User: The target is the N-terminal domain of a resolvase from an unclassified Mesorhizobium.

Target sequence: MTAPHETALYVRCPNGDSNRESADDYSDVVTRLSPEWRVIVCKDQIQWILQRIDGKRHGRTRWVGRSYLRDRDALIQVCRTNLGEIDPIALSALSTLPEMIGVQS

Starting minibinder: MKKKRFYAINIKYDEDLDDEVAEVYYEDENGKGVIKISKSQAKKFKDLGLPPEAVKMFEQAIKNL

Predicted starting complex, target first:
């Protein structure tokens, strides 16, 4: 079944490994900060997660959340706390984020 | 009851507890604050009286504890 679906990119695979926040190939990555750190948007799009590599499971890289943030300024601050200097390209990517995420009541 | 806005959760190792804790950061009318929640308290998160948005953040955080 290879029909060109306009909704294929909008429909999350309910059972796909690449849809897991811990997967190395998770699609909603804001930026990588270093070989061991990255920032993602969580699946529910209510927060940003600063992740660190926890090791490998069955030969696959696994990412684990270390900080969960809804404010961009807080996100940048915690990235500096964990990594020190942030690569200017990564900092630019973080700086383009909205000031807040998940502002539903 | 004061209305708190939770905006960050950091997972840190606490040497005194020999365990990981979640530092839950919030802002209210009095300014900014932090709640420190141990791993055992995190398993009872429904008893903490947190607002729904904080519960969602917390559920994701404790999955990694």
């Amino acid at each position: 079944m290879t029909a060109p679906h306009e909704t294929a990119l909008y429909v999350r695979c309910p059972n796909g490994d690449s849809n897991r926040e811990s997967a190395d190939d998770y699609s909603d990555v804001v930026t990588r900060l270093s070989p061991e750190w990255r920032v993602i948007v969580c699946k529910d799009q209510i927060q940003w997660i600063l992740q660190r590599i926890d090791g490998k499971r069955h030969g696959r890289t696994r990412w684990v959340g270390r900080s969960y943030l809804r404010d961009r300024d807080a996100l940048i601050q915690v990235c500096r706390t964990n990594l020190g200097e942030i690569d200017p390209i990564a900092l630019s990517a973080l700086s383009t984020l909205p000031e807040m995420i998940g502002v539903q009541s | 009851m004061k209305k708190k806005r939770f905006y960050a959760i950091n997972i840190k190792y606490d040497e005194d507890l020999d365990d990981e804790v979640a530092e839950v950061y919030y802002e209210d009318e009095n300014g900014k604050g932090v709640i420190k929640i141990s791993k055992s308290q995190a398993k009872k998160f429904k008893d903490l009286g947190l607002p729904p948005e904080a519960v969602k953040m917390f559920e994701q955080a404790i999955k990694n504890l």

Reply: All structures and binding outcomes here come from computed models of the complex, not from measurements.

User: If the binder were built with F6S and I9V, would it beat the starting design at binding the target?

Reply: Probably not; it is predicted to fall far short. The binder's Phe6 only grazes target Arg70, while Ile9, also in the first strand, pairs backbones with target Tyr68 and rests against it. The variant has no reliable bound pose, so the loss cannot be traced to either edit. The starting design remains the parent, the best design so far, on which the next step builds.

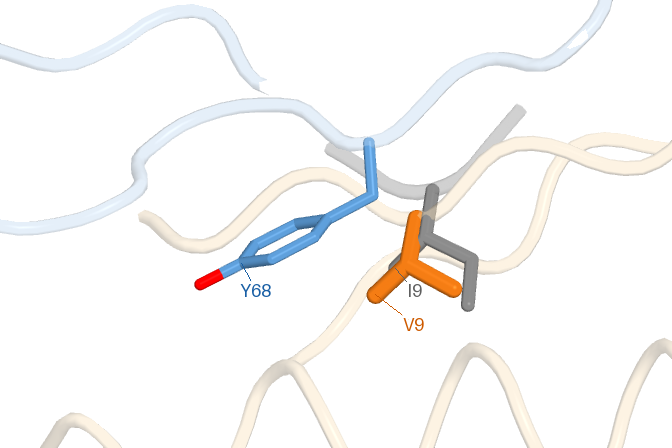
I9V beside target Tyr68, with the old side chain in gray, the new one in orange and the target in blue. Throughout, dashed lines are the polar contacts of just the one model drawn; a bond that most other predictions lack is treated as absent in the text.

User: What would you expect from F6L, Y7H and E53D?

Reply: Expect weaker binding, likely. The binder's Tyr7 makes a backbone hydrogen bond with target Arg70 and lies against Asp71 and Ala74, whereas His7 only brushes the target. The salt bridge from binder Arg5 to Asp71 also disappears. Binder Leu6 still grazes Arg70 and Asp53 keeps the salt bridge to it, which makes Y7H the likeliest cause, though it is not isolated. The parent stays.

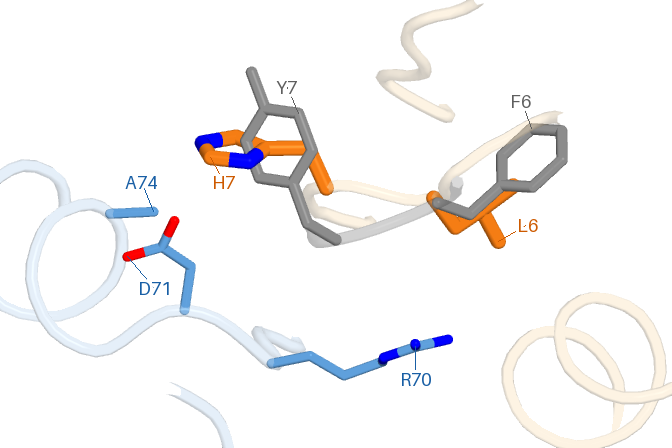
Y7H and F6L with target Arg70, Asp71 and Ala74.

User: What would Y7K and K12A do to the strength of binding, if anything?

Reply: Probably weaken it greatly. In the parent, Tyr7 covers target Asp71 and Ala74, and Lys12 has no lasting contact. Lysine might seem a good partner for Asp71, but it lacks the broad ring that may matter here. With no dependable pose for the variant, that remains an inference. Neither edit is kept.

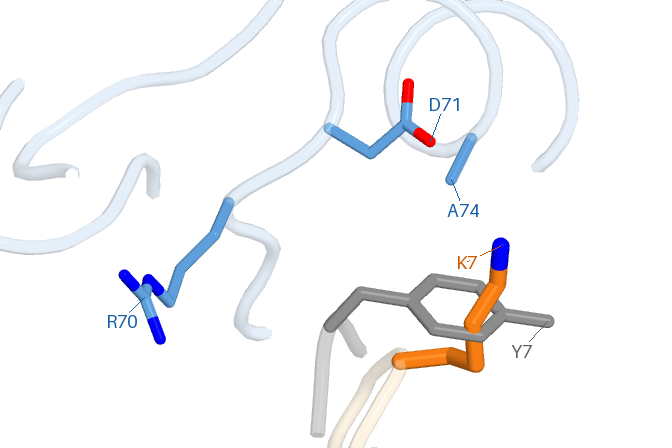
Y7K with target Arg70, Asp71 and Ala74.

User: Would the binder bind better or worse after I11L, Q60H and N64D?

Reply: Better, the models predict. Binder Leu11 keeps isoleucine's hydrogen bonds and packing with target Arg66 and also reaches Tyr68. In the binder's second helix, His60 gives up glutamine's hydrogen bonds to target Glu21 and Gln47, but lies against Ile49 as well as Tyr68. Binder Asp64 keeps the hydrogen bond to Tyr68, shifts its packing from target Val64 to that ring, and gains a hydrogen bond to the backbone of target Gly65. A closer fit around Tyr68 may explain the gain. All three edits enter the new parent.

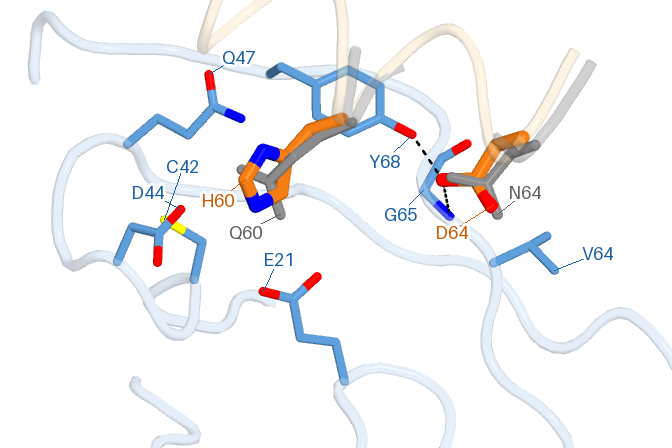
Q60H and N64D among target residues including Glu21, Gln47, Val64, Gly65 and Tyr68.

User: Is binding lower or higher after V24L?

Reply: Higher, by prediction. Position 24, in the binder's second strand, makes no sustained target contact with either side chain, and binder Lys56 loses its packing against target Ile46. The contacts do not explain the gain, although leucine might fill the binder's own fold better. V24L is carried forward.

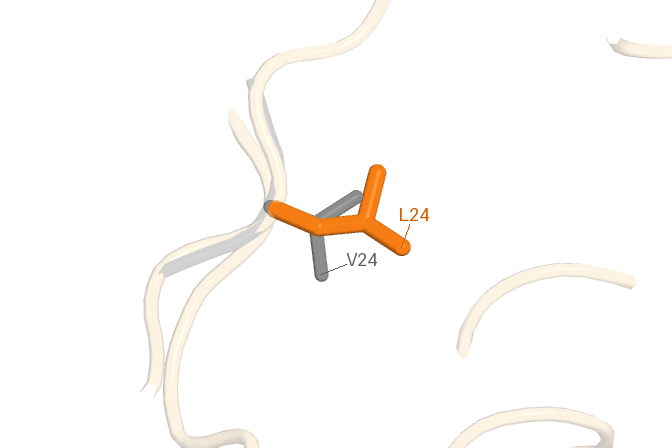
V24L, with no target residue near enough to draw.

User: Would an R5E variant beat this new parent?

Reply: Probably not; it is expected to fall short. Arg5, in the binder's first strand, forms a salt bridge with target Asp71, while Glu5 only skims target Arg70. Swapping a positive charge for a negative one near an aspartate is the likely cost. Arg5 stays.

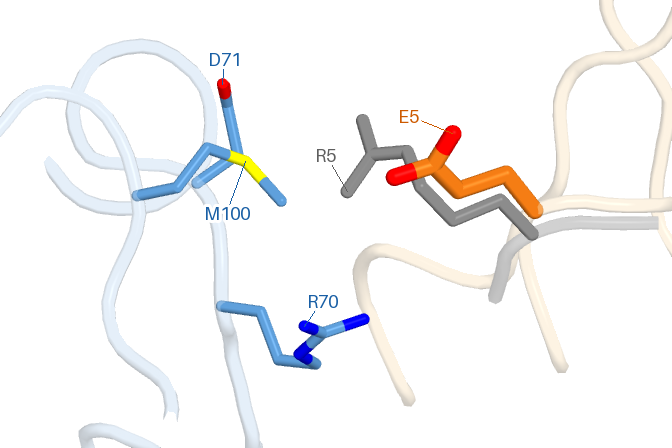
R5E with target Arg70, Asp71 and Met100.

User: What would you expect if Y7F, M57Q and K63R were applied together?

Reply: Expect much weaker binding. Binder Phe7 retains tyrosine's contacts. In the second helix, Gln57 keeps methionine's packing against target Gln47 and Arg70 and adds hydrogen bonds to Gln47 and the Tyr68 backbone, while binder Arg63 loses lysine's salt bridge to target Glu21. The binder's Glu53, Lys56 and His60 all gain contacts, so the contacts explain this large drop poorly. Burying a polar amide in place of methionine may cost more than its hydrogen bonds repay. The parent is unchanged.

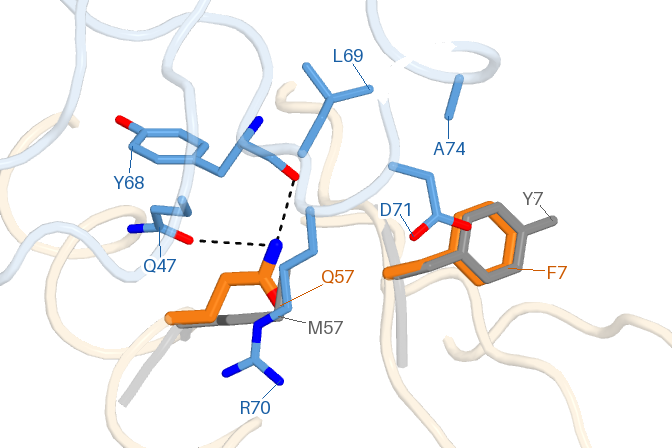
Y7F and M57Q with target Gln47, Tyr68, Leu69, Arg70, Asp71 and Ala74.

User: What would A61S do to binding strength?

Reply: Probably weaken it. Ala61, in the binder's second helix, sits against target Tyr68, and so does serine. Since the contact survives, the reason can only be inferred: a hydroxyl may suit this spot less than a plain methyl group, and serine is a poorer helix former. Ala61 stays.

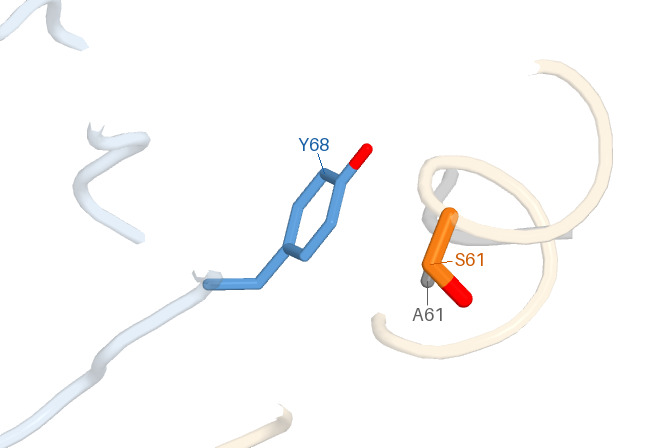
A61S beside target Tyr68.

User: Would the binder do better or worse after L11I?

Reply: Worse, according to the prediction. Binder Ile11 holds the same hydrogen bonds and packing with target Arg66, but loses leucine's contact with Tyr68. This step reverses one of the earlier three edits alone, so it shows that leucine contributes in its own right, perhaps because branching farther from the backbone helps it reach the ring. Leu11 stays.

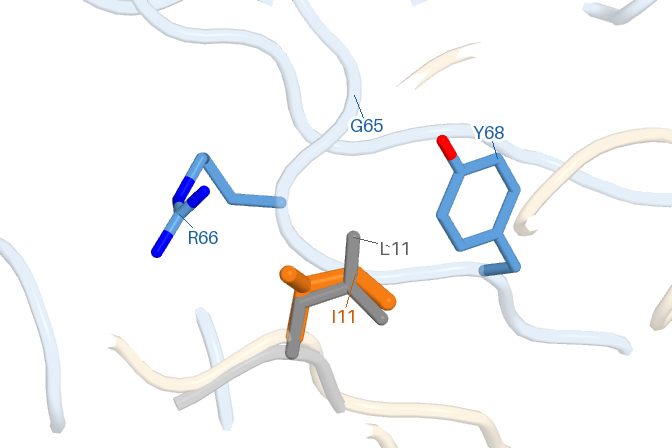
L11I with target Gly65, Arg66 and Tyr68.

User: Is binding lower or higher after F6Y, L11I and D64N?

Reply: Lower, as modelled. Binder Tyr6 gains a backbone-mediated hydrogen bond with target Arg70, but Ile11 again loses target Tyr68. Binder Asn64 keeps its hydrogen bond to Tyr68 while giving up aspartate's contacts with target Val64 and Gly65. Because L11I is unfavorable alone, the effects of the other two are uncertain. None is kept.

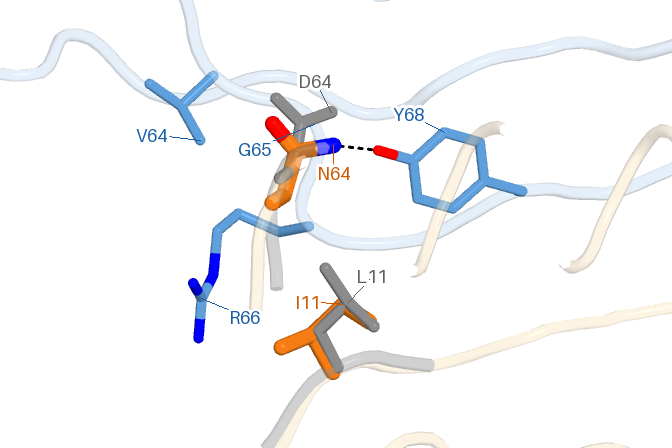
L11I and D64N with target Val64, Gly65, Arg66 and Tyr68.

User: If a variant with R5Q, A8G and D64E were built, would it beat the parent?

Reply: Probably not; it is predicted to fall far behind. Binder Gln5 loses the salt bridge to target Asp71, and Gly8 lacks the methyl group that rests on target Leu69. Binder Glu64 still touches target Tyr68, but loses aspartate's hydrogen bonds and brings its negative charge close to target Glu21. Each change could hurt, and renewed packing of binder Lys56 against target Ile46 does not make up for them. The parent stands.

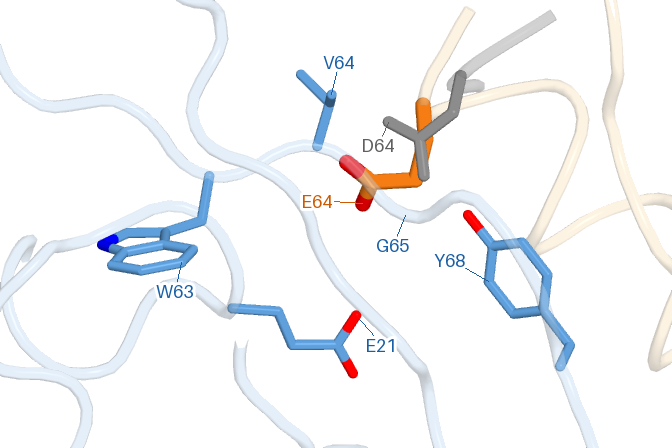
D64E with target Glu21, Trp63, Val64, Gly65 and Tyr68.

User: What would you expect from K56Y, A61G and K63V?

Reply: Expect far weaker binding. In the parent's second helix, Lys56 skims target Ile46, Ala61 meets target Tyr68, and Lys63 pairs with target Glu21. The variant cannot be placed on the target with confidence. Glycine and valine may destabilize the helix while also removing a methyl contact and a charge pair. All three edits are dropped.

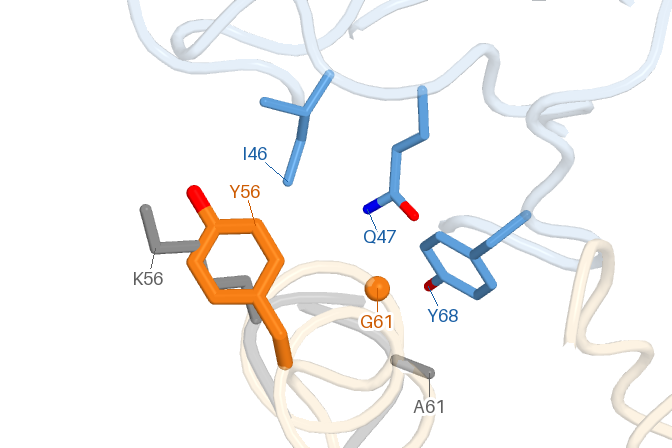
A61G and K56Y with target Ile46, Gln47 and Tyr68.

User: How would K56P and K63I affect binding, if at all?

Reply: They would probably weaken it. Binder Pro56, like lysine, makes only glancing contact near target Ile46, and Ile63 loses the salt bridge to target Glu21. Elsewhere, binder His60 gains a hydrogen bond to target Gln47, but binder Glu20 loses its salt bridge to target Arg66. The lost charge pairs, or strain from proline in a helix, could be responsible. The parent stays.

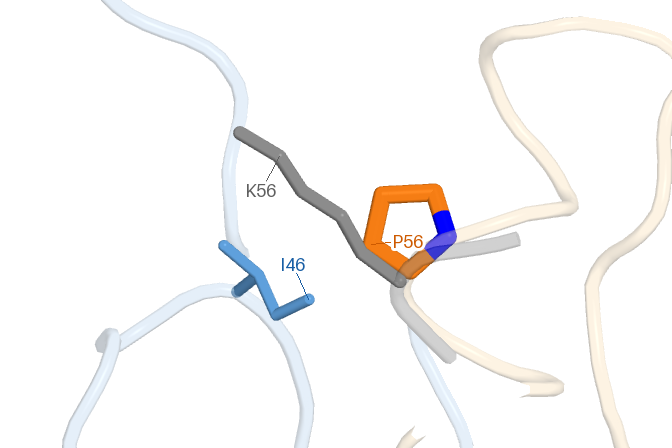
K56P beside target Ile46.

User: Would binding be better or worse after L11V and H60M?

Reply: Much worse, the models suggest. The parent's Leu11 and His60 both lie against target Tyr68, and His60 here also touches target Cys42 and hydrogen bonds to Glu21. Valine is shorter than leucine, and methionine cannot donate that hydrogen bond, but no trustworthy pose emerges to check either explanation. Neither edit is kept.

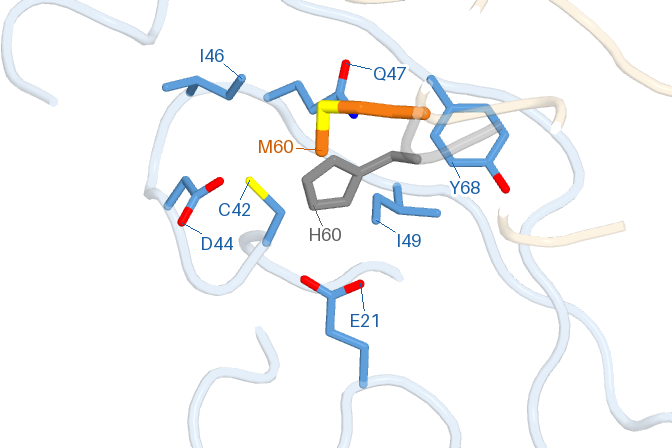
H60M among target residues including Glu21, Cys42, Ile49 and Tyr68.

User: Is binding lower or higher after N10E, L11I and K56E?

Reply: Far lower, by prediction. Binder Asn10 hydrogen bonds to target Ser67, whereas Glu10 lies against target Val78, a nonpolar neighbor that probably suits a charge poorly. Binder Glu56 similarly settles against target Ile46, which lysine only skims. Binder Ile11 does reach target Tyr68 this time, so losing that contact cannot explain this step, and no single edit can be blamed. The parent is retained.

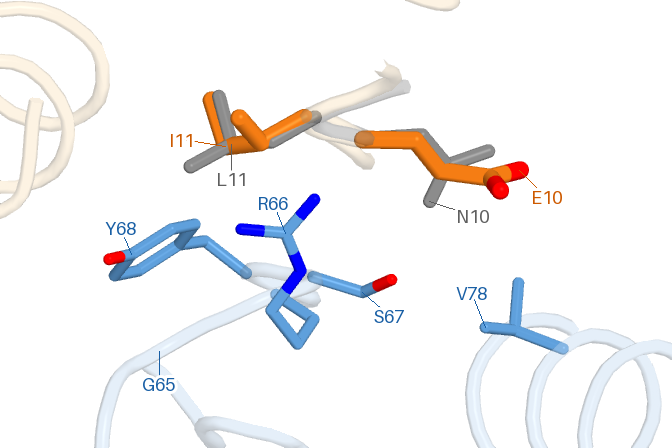
L11I and N10E with target Gly65, Arg66, Ser67, Tyr68 and Val78.

User: Would a variant carrying F6S, A8Q and M57F outdo the parent?

Reply: Probably not; its predicted binding is much weaker. In the parent, Phe6 grazes target Arg70, Ala8 rests on target Leu69, and Met57 fits against target Gln47 and Arg70. Bulkier residues at 8 and 57 may crowd the interface, and losing Phe6 may loosen the binder's fold, but the variant gives no credible pose to inspect. These edits are discarded.

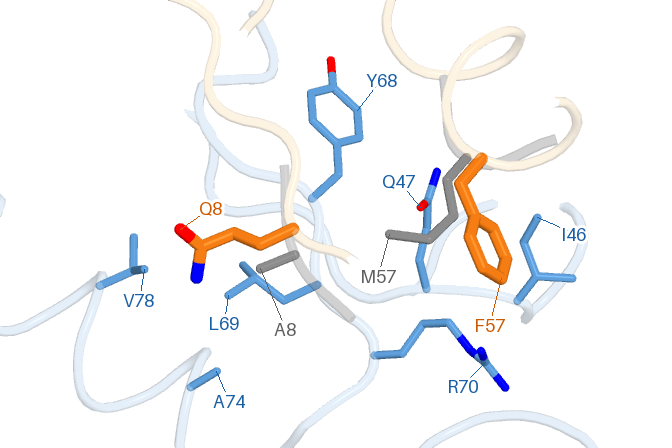
M57F and A8Q among target residues including Gln47, Leu69, Arg70 and Val78.

User: What would you expect from M1Q and K2S?

Reply: Expect stronger binding, probably. Both positions lie in the binder's N-terminal loop, and neither holds a steady contact with the target before or after, so the contacts offer no explanation. Both edits are carried forward.

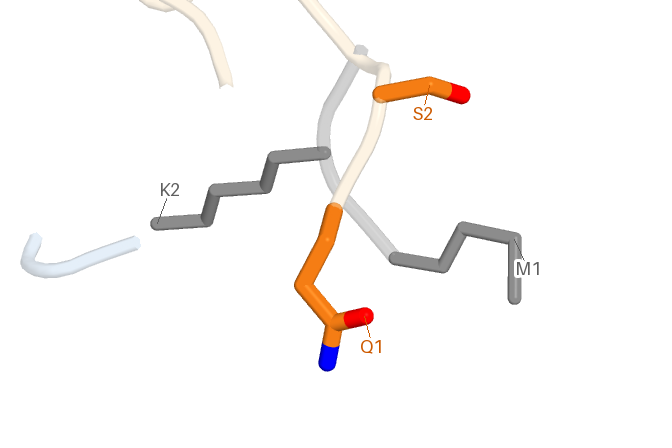
M1Q and K2S, with the old binder laid onto the new pose and no target residue near enough to draw.

User: Which design is best overall?

Reply: The one combining M1Q, K2S, I11L, V24L, Q60H and N64D. It is predicted to bind far better than the starting design, and its interface is modelled with confidence.

Its sequence: QSKKRFYAINLKYDEDLDDEVAELYYEDENGKGVIKISKSQAKKFKDLGLPPEAVKMFEHAIKDL

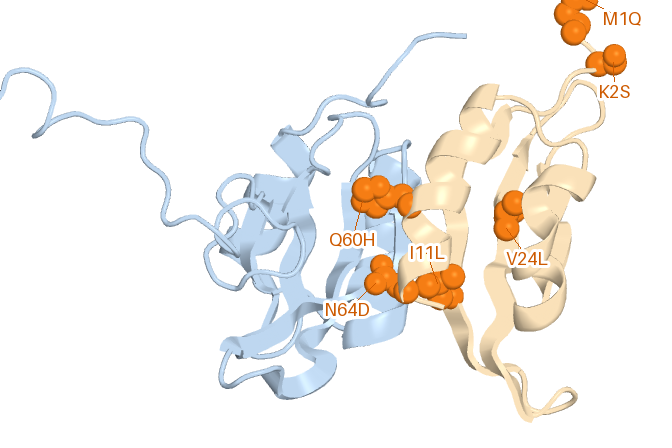
The final complex, with the target in pale blue, the binder in pale orange and the side chains that differ from the start as orange spheres.

User: What does this target want from a binder?

Reply: The predictions favor a strand that pairs with the target's backbone, with binder Tyr7, Ile9 and Leu11 opposite target Arg70, Tyr68 and Arg66. Target Tyr68 is the hub, surrounded by binder Ile9, Leu11, His60, Ala61 and Asp64. Binder Met57 lies against target Gln47 and Arg70, and salt bridges link binder Arg5, Glu20 and Glu53 to target Asp71, Arg66 and Arg70, respectively.

Single edits give the clearest preferences in the binder: arginine over glutamate at 5, leucine over isoleucine at 11, alanine over serine at 61 and, away from the interface, leucine over valine at 24. Combined edits point more tentatively to tyrosine at 7, alanine at 8, a neutral hydrogen-bonding asparagine at 10, nonpolar methionine at 57, histidine at 60 and a short aspartate at 64, along with glutamine and serine at the N-terminus.

The models disfavor variants that put an acidic residue at binder position 5 or 10, a longer acid at 64, or glycine or proline in the second helix, though most of these changes come with others. Extra hydrogen bonds alone do not ensure stronger predicted binding.